The target is a winged helix-turn-helix transcriptional regulator from Bacteroidota: MVLAKKELFEQESQVRANLFKALAHPARLQILKYLAQTRICLSGDLSEMFPLTRTTLNQHMNELKNAGLIEGHEKDGKILYCLVPDKIREMNIILSQFSCDMELPKGFCCEYNSYKISEV

The starting design is a minibinder of 87 residues: GDDAEELAKGLAIAERQIKKAIAEKRRNGGRLSRERRVLSEGYVEWYAAELVDLRANREKYEDEAVYRSLVSRSEDIRRRFRRVLNS

The predicted pose of the binder on its target:
């Protein structure tokens, strides 16, 4: 069986990319910050909490849920959306690792005139 | 357009929330709950970014009056949330 090039390099990169995709919207970042800083769960009716329509807000909640960053819990006939603490800790590890991968040496400078396009 | 309508709906929500924050502050001797404070800080950040986006994408808005209304309301909301957070 011949694997696609994507599959050969990518399992860790794909996990990182899926996380970054889930985080790549200001609304989703604010929802996560709110949950983390207040330590409360959001009720299913979030239409009065964020400056978004119900439809748009539901789309963002679904993106976060599909990424495993929040989950729904049924309580007293309502669905409450809470952070998933272990997934948030995993996220923080991934972000820290990527930040380390991106450290540049002191005095890093791209050499524009000689074009350091890297030998690949 | 539909983008302007979505922004206006969001502004209506924000305008209700600043009234709730002001009312809460008056009831509680000039203090906001932790939840209201975090939410209010989020609104300041949200509309700071929204104003940047509105100005960078001026050409998307054919109706000048609609564009100016969105900018003015966003500026007002950001100012009012900043004010209620200062105590």
């Amino acid at each position: 069986m011949v694997l696609a090039k994507k599959e050969l390099f990518e399992q860790e990169s794909q996990v990182r990319a899926n996380l970054f995709k889930a985080l790549a919207h200001p609304a989703r970042l604010q929802i996560l910050k709110y949950l983390a800083q207040t330590r409360i769960c959001l009720s299913g009716d979030l239409s009065e909490m964020f400056p978004l329509t119900r439809t748009t807000l539901n789309q963002h909640m679904n993106e976060l849920k599909n990424a495993g960053l929040i989950e729904g819990h049924e309580k007293d006939g309502k669905i409450l959306y809470c952070l998933v603490p272990d997934k948030i800790r995993e996220m923080n590890i991934i972000l820290s690792q990527f930040s380390c991968d991106m450290e540049l040496p002191k005095g890093f400078c791209c050499e524009y005139n000689s074009y350091k396009i890297s030998e690949v | 357009g539909d983008d302007a309508e979505e922004l206006a709906k969001g502004l209506a929500i924000a305008e209700r929330q600043i009234k709730k924050a002001i009312a809460e502050k008056r009831r509680n001797g000039g203090r906001l709950s932790r939840e209201r404070r975090v939410l209010s800080e989020g609104y300041v950040e949200w509309y700071a970014a929204e104003l940047v986006d509105l100005r960078a994408n001026r050409e998307k808005y054919e109706d000048e009056a609609v564009y100016r209304s969105l900018v003015s309301r966003s500026e007002d909301i950001r100012r009012r949330f900043r004010r209620v957070l200062n105590s």

The site combines target helix residues, including Ala27, Gln30, Lys33 and Tyr34, with a loop running from Ser47 to Thr53. The binder's first helix lies along that loop, while its second meets both the loop and the helical surface. All structures and binding outcomes here are computer predictions rather than measurements. Each mutant is made from, and compared with, the current lead, which at first is the starting design.

## Mutant 1

Should p.Leu39Tyr/p.Tyr43Glu bind the target worse than the current lead? Yes, it is predicted to bind far worse.

In the binder's second helix, Leu39 rests against target Tyr34 and Met49, while Tyr43 covers target Pro51 and hydrogen-bonds to the Met49 backbone. The mutant cannot be placed reliably. Added bulk at 39 or a charge at 43 could each upset this largely nonpolar patch.

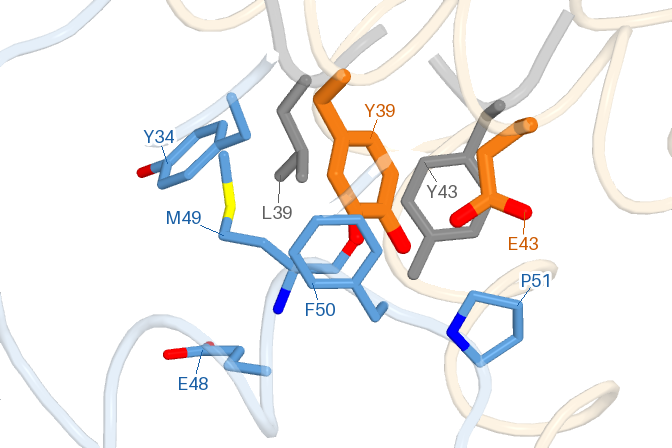
Binder p.Leu39Tyr/p.Tyr43Glu near target Tyr34, Met49 and Pro51, with old side chains gray, new ones orange and target residues blue. Only one of the repeated predictions is pictured each time, with dashes for its possible hydrogen bonds; the description keeps to bonds found in a majority of the models.

## Mutant 2

Does p.Ile13Gln/p.Glu35Leu weaken or strengthen the association? It greatly weakens the predicted association.

Ile13, in the binder's first helix, lies against target Glu48 and Pro51, and Glu35, in its second, meets target Thr38 and Ile40. No dependable arrangement emerges for the mutant. Polar glutamine may cover proline less well than isoleucine, but either mutation could be responsible.

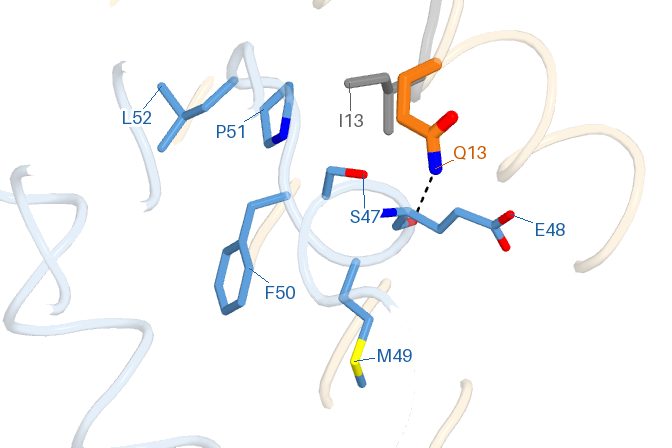
Binder p.Ile13Gln beside the target loop from Ser47 to Leu52.

## Mutant 3

Is p.Glu6Ser harmful or helpful to the complex? Neither; it is computed to be roughly neutral.

Glu6, early in the binder's first helix, hydrogen-bonds to target Thr53. The shorter serine makes no lasting contact, which suggests that this bond contributes little.

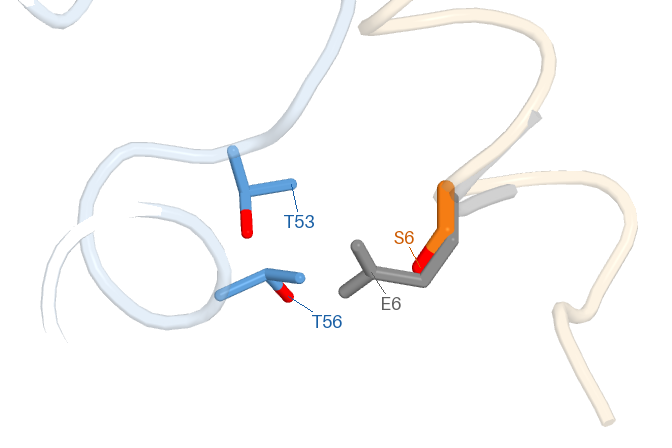
Binder p.Glu6Ser with target Thr53 and Thr56.

## Mutant 4

Does p.Glu6Asp improve binding, or is it a liability? Neither; the prediction is about unchanged.

Binder Asp6 keeps the charge and touches target Thr53 without the hydrogen bond. Elsewhere, binder Glu45 gains a hydrogen bond to target Gln30. With no net benefit, the starting design remains the current lead.

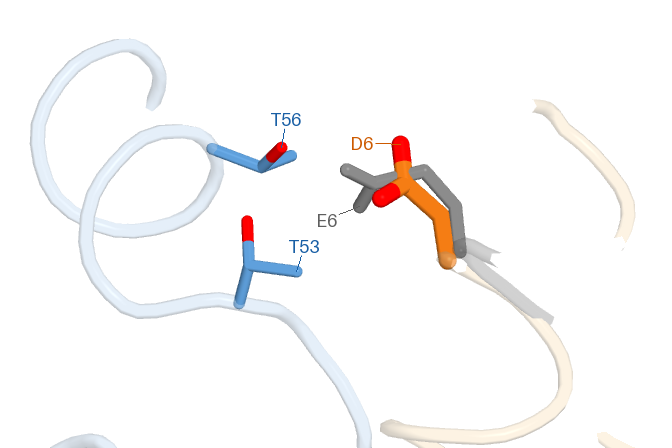
Binder p.Glu6Asp with target Thr53 and Thr56.

## Mutant 5

With p.Gly10Trp/p.Gly42Glu, does the binder become less sticky toward the target? Yes, it is expected to be much less sticky.

Binder Gly10, in the first helix, grazes target Pro51 and Leu52, and binder Gly42, in the second, grazes target Gln30. The mutant's placement is uncertain. Having no side chain may be what lets one or both positions approach the target closely.

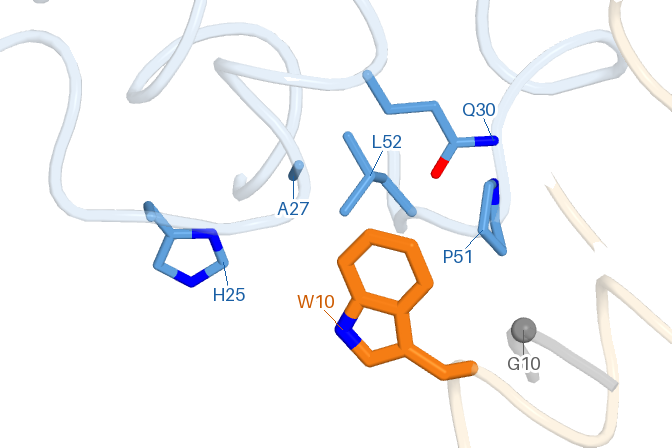
Binder p.Gly10Trp near target Ala27, Pro51 and Leu52.

## Mutant 6

Should p.Glu45Gln/p.Tyr47Met bind worse than the current lead? Yes, its modelled binding is worse.

On the binder's second helix, Glu45 forms a salt bridge with target Lys33, and Tyr47 leans on target Pro51. The mutant yields no trustworthy complex. Losing the negative charge, the aromatic ring against proline, or both could account for the decline.

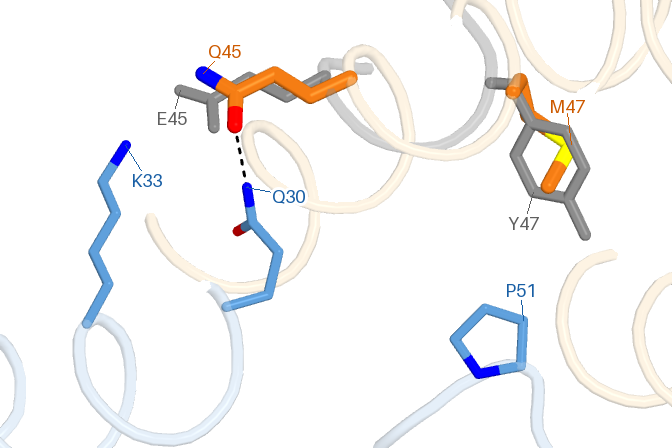
Binder p.Glu45Gln/p.Tyr47Met with target Gln30, Lys33 and Pro51.

## Mutant 7

Does p.Arg34Leu/p.Trp46Phe weaken or strengthen the association? It is predicted to strengthen it, and both mutations are carried forward.

Arg34, in the binder's second helix, sits near the similarly charged target Arg39, whereas neutral leucine just brushes target Gln37 and Thr38. Binder Phe46 keeps tryptophan's contacts with target Ala27, Pro51 and Leu52 but leaves Gln30. Binder Ala49 now reaches target Pro26, binder Leu39 shifts from target Met49 to Phe50, and binder Glu6 settles against target Thr53. Less repulsion, a better fit from the smaller ring, or both may explain the gain.

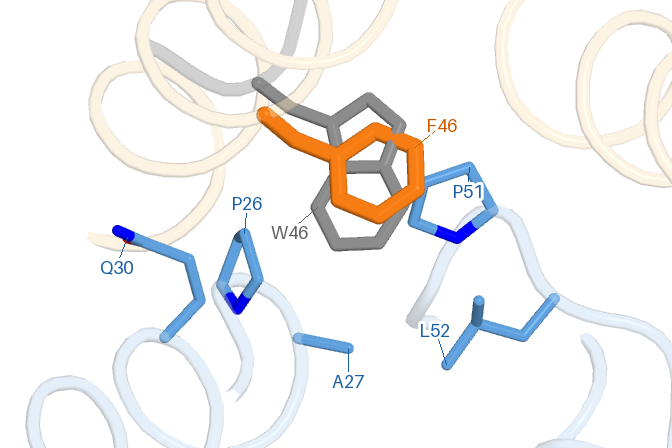
Binder p.Trp46Phe among target Pro26, Ala27, Gln30, Pro51 and Leu52.

## Mutant 8

Is p.Glu35Gln/p.Phe46Leu harmful or helpful to the complex? It is computed to be helpful, and this mutant becomes the current lead.

Binder Gln35 touches target Ile40 as well as Thr38, which the glutamate already meets. Binder Leu46 keeps target Ala27 and Pro51, gives up Leu52, and adds Pro26 and Gln30. A branched aliphatic side chain may fit this hollow better than a flat ring, though the pair does not separate the two effects.

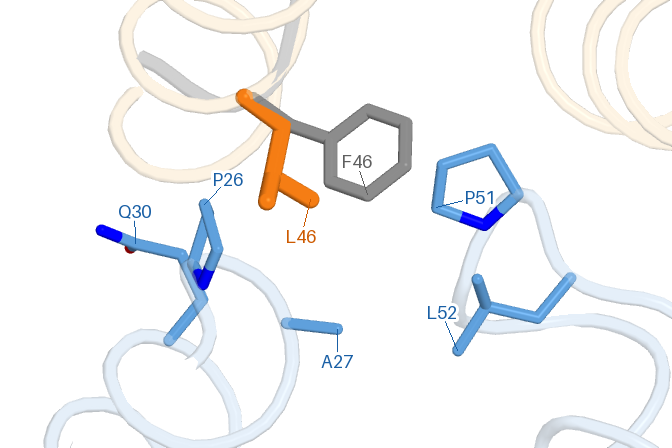
Binder p.Phe46Leu among target Pro26, Ala27, Gln30, Pro51 and Leu52.

## Mutant 9

Does p.Gly42Phe/p.Leu46Trp improve binding, or is it a liability? It is a large predicted liability.

Where glycine only skims target Gln30, binder Phe42 presses on target Gln30, Phe50 and Pro51. Binder Trp46 trades target Pro26 and Gln30 for Leu52, and binder Glu45 and Ala49 lose their packing against target Gln30 and Pro26, respectively. Despite making new contacts, the large rings may prop the second helix away from the target.

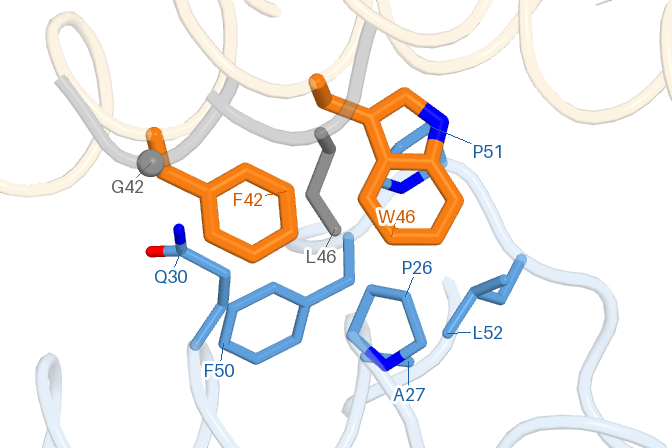
Binder p.Gly42Phe/p.Leu46Trp with target Pro26, Gln30, Phe50 and Pro51.

## Mutant 10

With p.Gln17Met/p.Glu45Asp, does the binder become less sticky? Yes, far less sticky in the prediction.

Gln17, in the binder's first helix, hydrogen-bonds to the backbone of target Glu48, a bond methionine's side chain cannot donate. Binder Glu45 engages target Gln30 and Lys33, but aspartate hardly reaches either. The charge is unchanged, so length may matter at 45, although the loss at 17 could also explain the result.

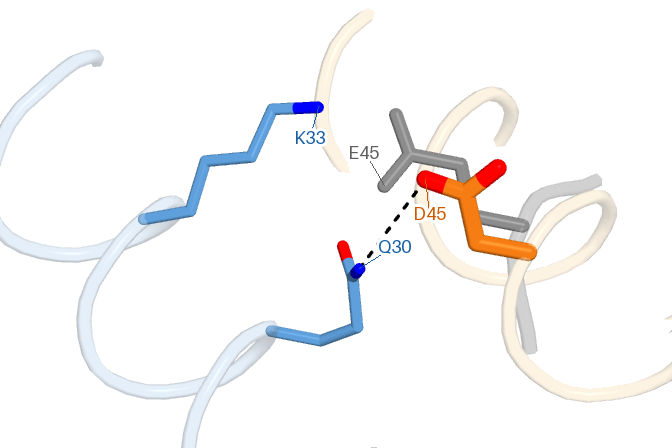
Binder p.Glu45Asp with target Gln30 and Lys33.

## Mutant 11

Should p.Arg16Ile/p.Glu45Leu bind worse than the current lead? Yes, it is expected to bind far worse.

Arg16, in the binder's first helix, pairs with target Glu48, as binder Glu45 does with target Lys33. Nonpolar replacements can form neither salt bridge, which may be why the mutant finds no convincing position on the target.

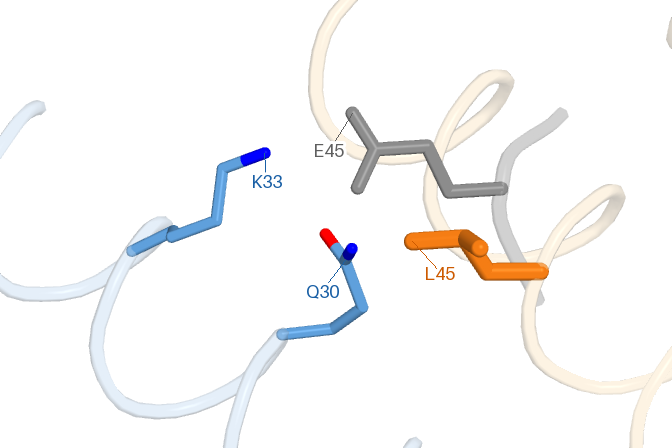
Binder p.Glu45Leu with target Gln30 and Lys33.

## Mutant 12

Does p.Glu50Ala weaken or strengthen the association? It sharply weakens the computed association.

Neither glutamate nor alanine at this position in the binder's second helix holds a contact with the target. Binder Tyr43 loses its packing against target Phe50, but the contacts do not explain so large a drop. An indirect effect on the binder's shape is possible.

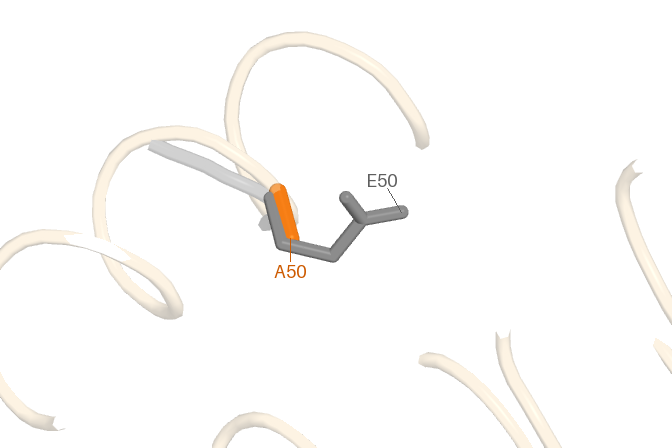
Binder p.Glu50Ala, with no target residue near enough to draw.

## Mutant 13

Is p.Leu34Tyr/p.Glu45Ala harmful or helpful to the complex? It is predicted to be harmful.

The binder's new Tyr34 rests on target Gln37, which leucine only brushes. Binder Ala45, however, loses the salt bridge to target Lys33 and the hydrogen bond to target Gln30. Those losses plausibly outweigh the added packing.

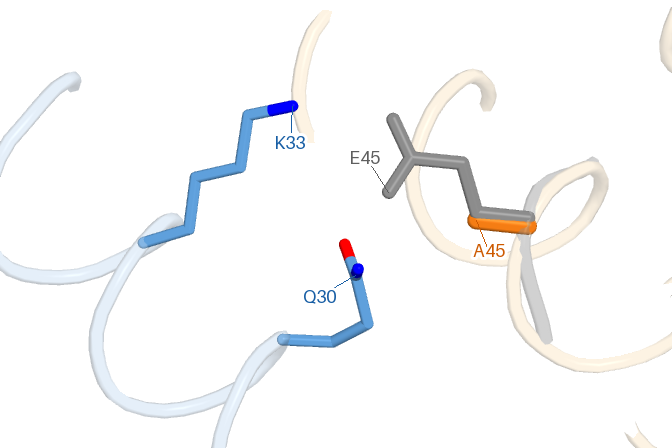
Binder p.Glu45Ala with target Gln30 and Lys33.

## Mutant 14

Does p.Leu32Phe improve binding, or is it a liability? It improves modelled binding and is kept in the current lead.

Position 32 lies in a binder loop, where neither side chain touches the target consistently, so the contacts offer no explanation. Phenylalanine might steady the loop leading into the second helix, but that is conjecture.

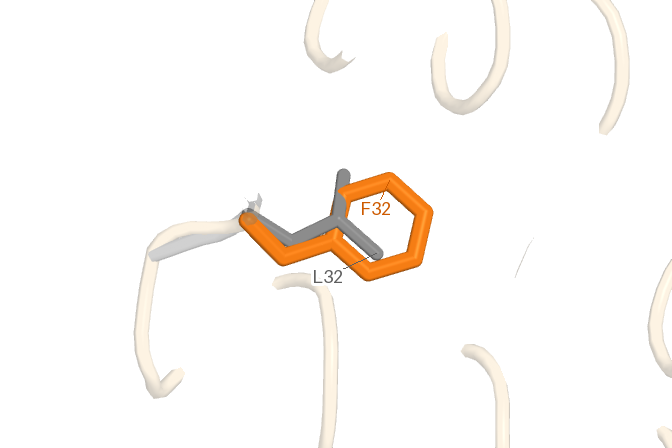
Binder p.Leu32Phe, with no target residue near enough to draw.

## Mutant 15

With p.Ala14Ile/p.Tyr47Ile, does the binder become less sticky? Yes, it is computed to be much less sticky.

Binder Ala14, in the first helix, lightly touches target Pro51, and binder Tyr47 lies against the same proline. The mutant has no reliable placement. Isoleucine may crowd position 14, substitute poorly for the ring at 47, or both.

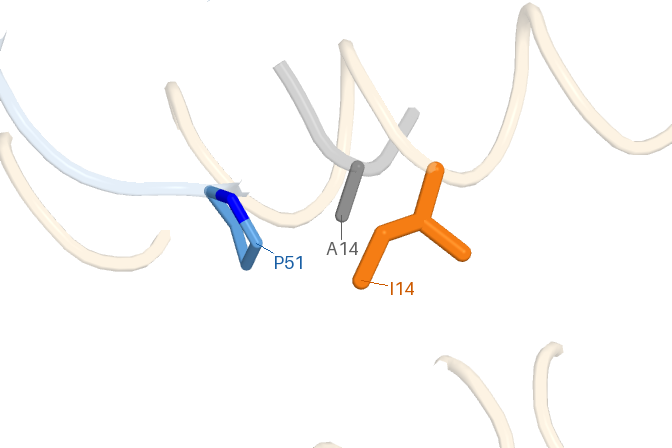
Binder p.Ala14Ile beside target Pro51.

## Mutant 16

Should p.Gln17Ala/p.Glu45Gln bind worse than the current lead? Yes, predicted binding is far worse.

Binder Ala17 loses the hydrogen bond to the backbone of target Glu48. Binder Gln45 still touches and hydrogen-bonds to target Gln30 but forms no salt bridge with target Lys33. Holding Gln30 is apparently not enough when both other links are gone.

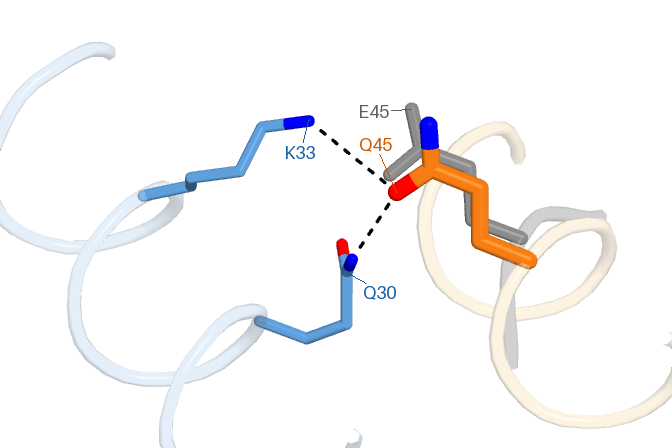
Binder p.Glu45Gln with target Gln30 and Lys33.

## Mutant 17

Does p.Leu46Phe weaken or strengthen the association? It weakens the modelled association.

Binder Phe46 regains target Leu52 but lets go of Pro26 and Gln30, and neighbouring binder Glu45 loses its hydrogen bond and packing with target Gln30. This single reversal shows that leucine is preferred here, and suggests that it contributes to the gain in mutant 8.

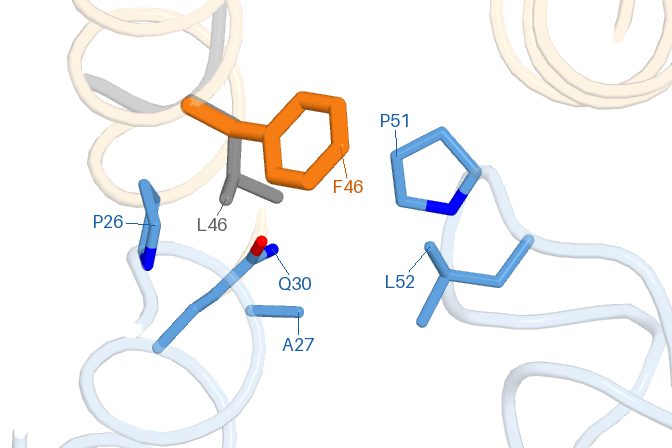
Binder p.Leu46Phe among target Pro26, Ala27, Gln30, Pro51 and Leu52.

## Mutant 18

Is p.Glu6Ala/p.Glu45Arg harmful or helpful to the complex? It is expected to be very harmful.

In the current lead, binder Glu6 hydrogen-bonds to target Thr53 and Thr56, which alanine's side chain cannot do. Binder Arg45 replaces the negative partner of target Lys33 with a positive one. Repulsion is a plausible cause, though the mutant's structure is too uncertain to show it.

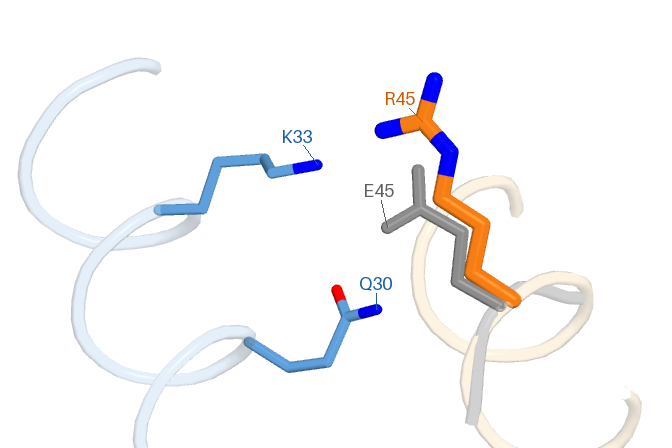
Binder p.Glu45Arg with target Gln30 and Lys33.

## Mutant 19

Does p.Glu6Ala alone improve binding, or is it a liability? Neither; it is predicted to be about neutral, and the current lead stands.

Binder Ala6 gives up the hydrogen bonds to target Thr53 and Thr56 and only grazes Thr53. These bonds therefore seem dispensable, which points to p.Glu45Arg as the main source of harm in mutant 18.

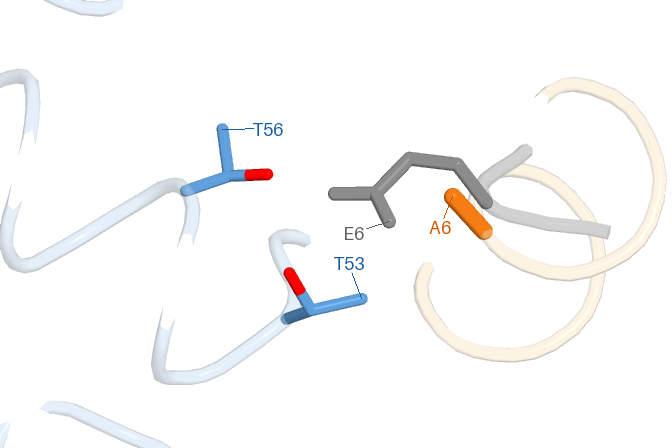
Binder p.Glu6Ala with target Thr53 and Thr56.

## What the target wants

The best design carries p.Leu32Phe/p.Arg34Leu/p.Glu35Gln/p.Trp46Leu. Its interface is modelled with confidence, and it is predicted to bind far better than the starting design.

Its sequence is: GDDAEELAKGLAIAERQIKKAIAEKRRNGGRFSLQRRVLSEGYVELYAAELVDLRANREKYEDEAVYRSLVSRSEDIRRRFRRVLNS

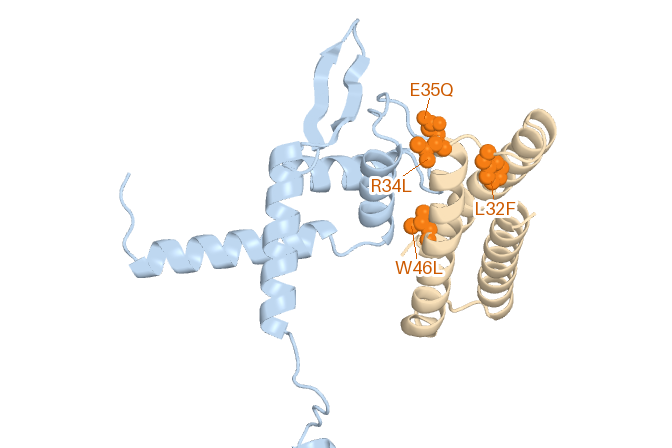
The whole final complex, with the target pale blue, the binder pale orange and side chains that differ from the start as orange spheres.

The predictions favor a binder that encloses target Pro51 with nonpolar and aromatic side chains, here Ile13, Tyr43, Leu46 and Tyr47. At binder position 46 they prefer leucine, which also reaches target Pro26 and Gln30, to phenylalanine. Binder Val38 and Leu39 extend the packing over target Tyr34, and the best design has uncharged residues at its own positions 34 and 35.

Around this core, they favor keeping binder Glu45 for target Lys33 and Gln30, and binder Arg16 and Gln17 for the side chain and backbone of target Glu48. Every mutant that replaces Glu45 fares worse, although each carries a second mutation, and Arg16 and Gln17 change only alongside it. Binder position 6 tolerates serine, aspartate or alanine, while binder Phe32 and Glu50 are favored without lasting target contacts.

The predictions argue against a positive charge facing target Lys33 and, on the evidence of paired mutations, against more polar replacements in the core or larger side chains at binder Gly10, Ala14 and Gly42.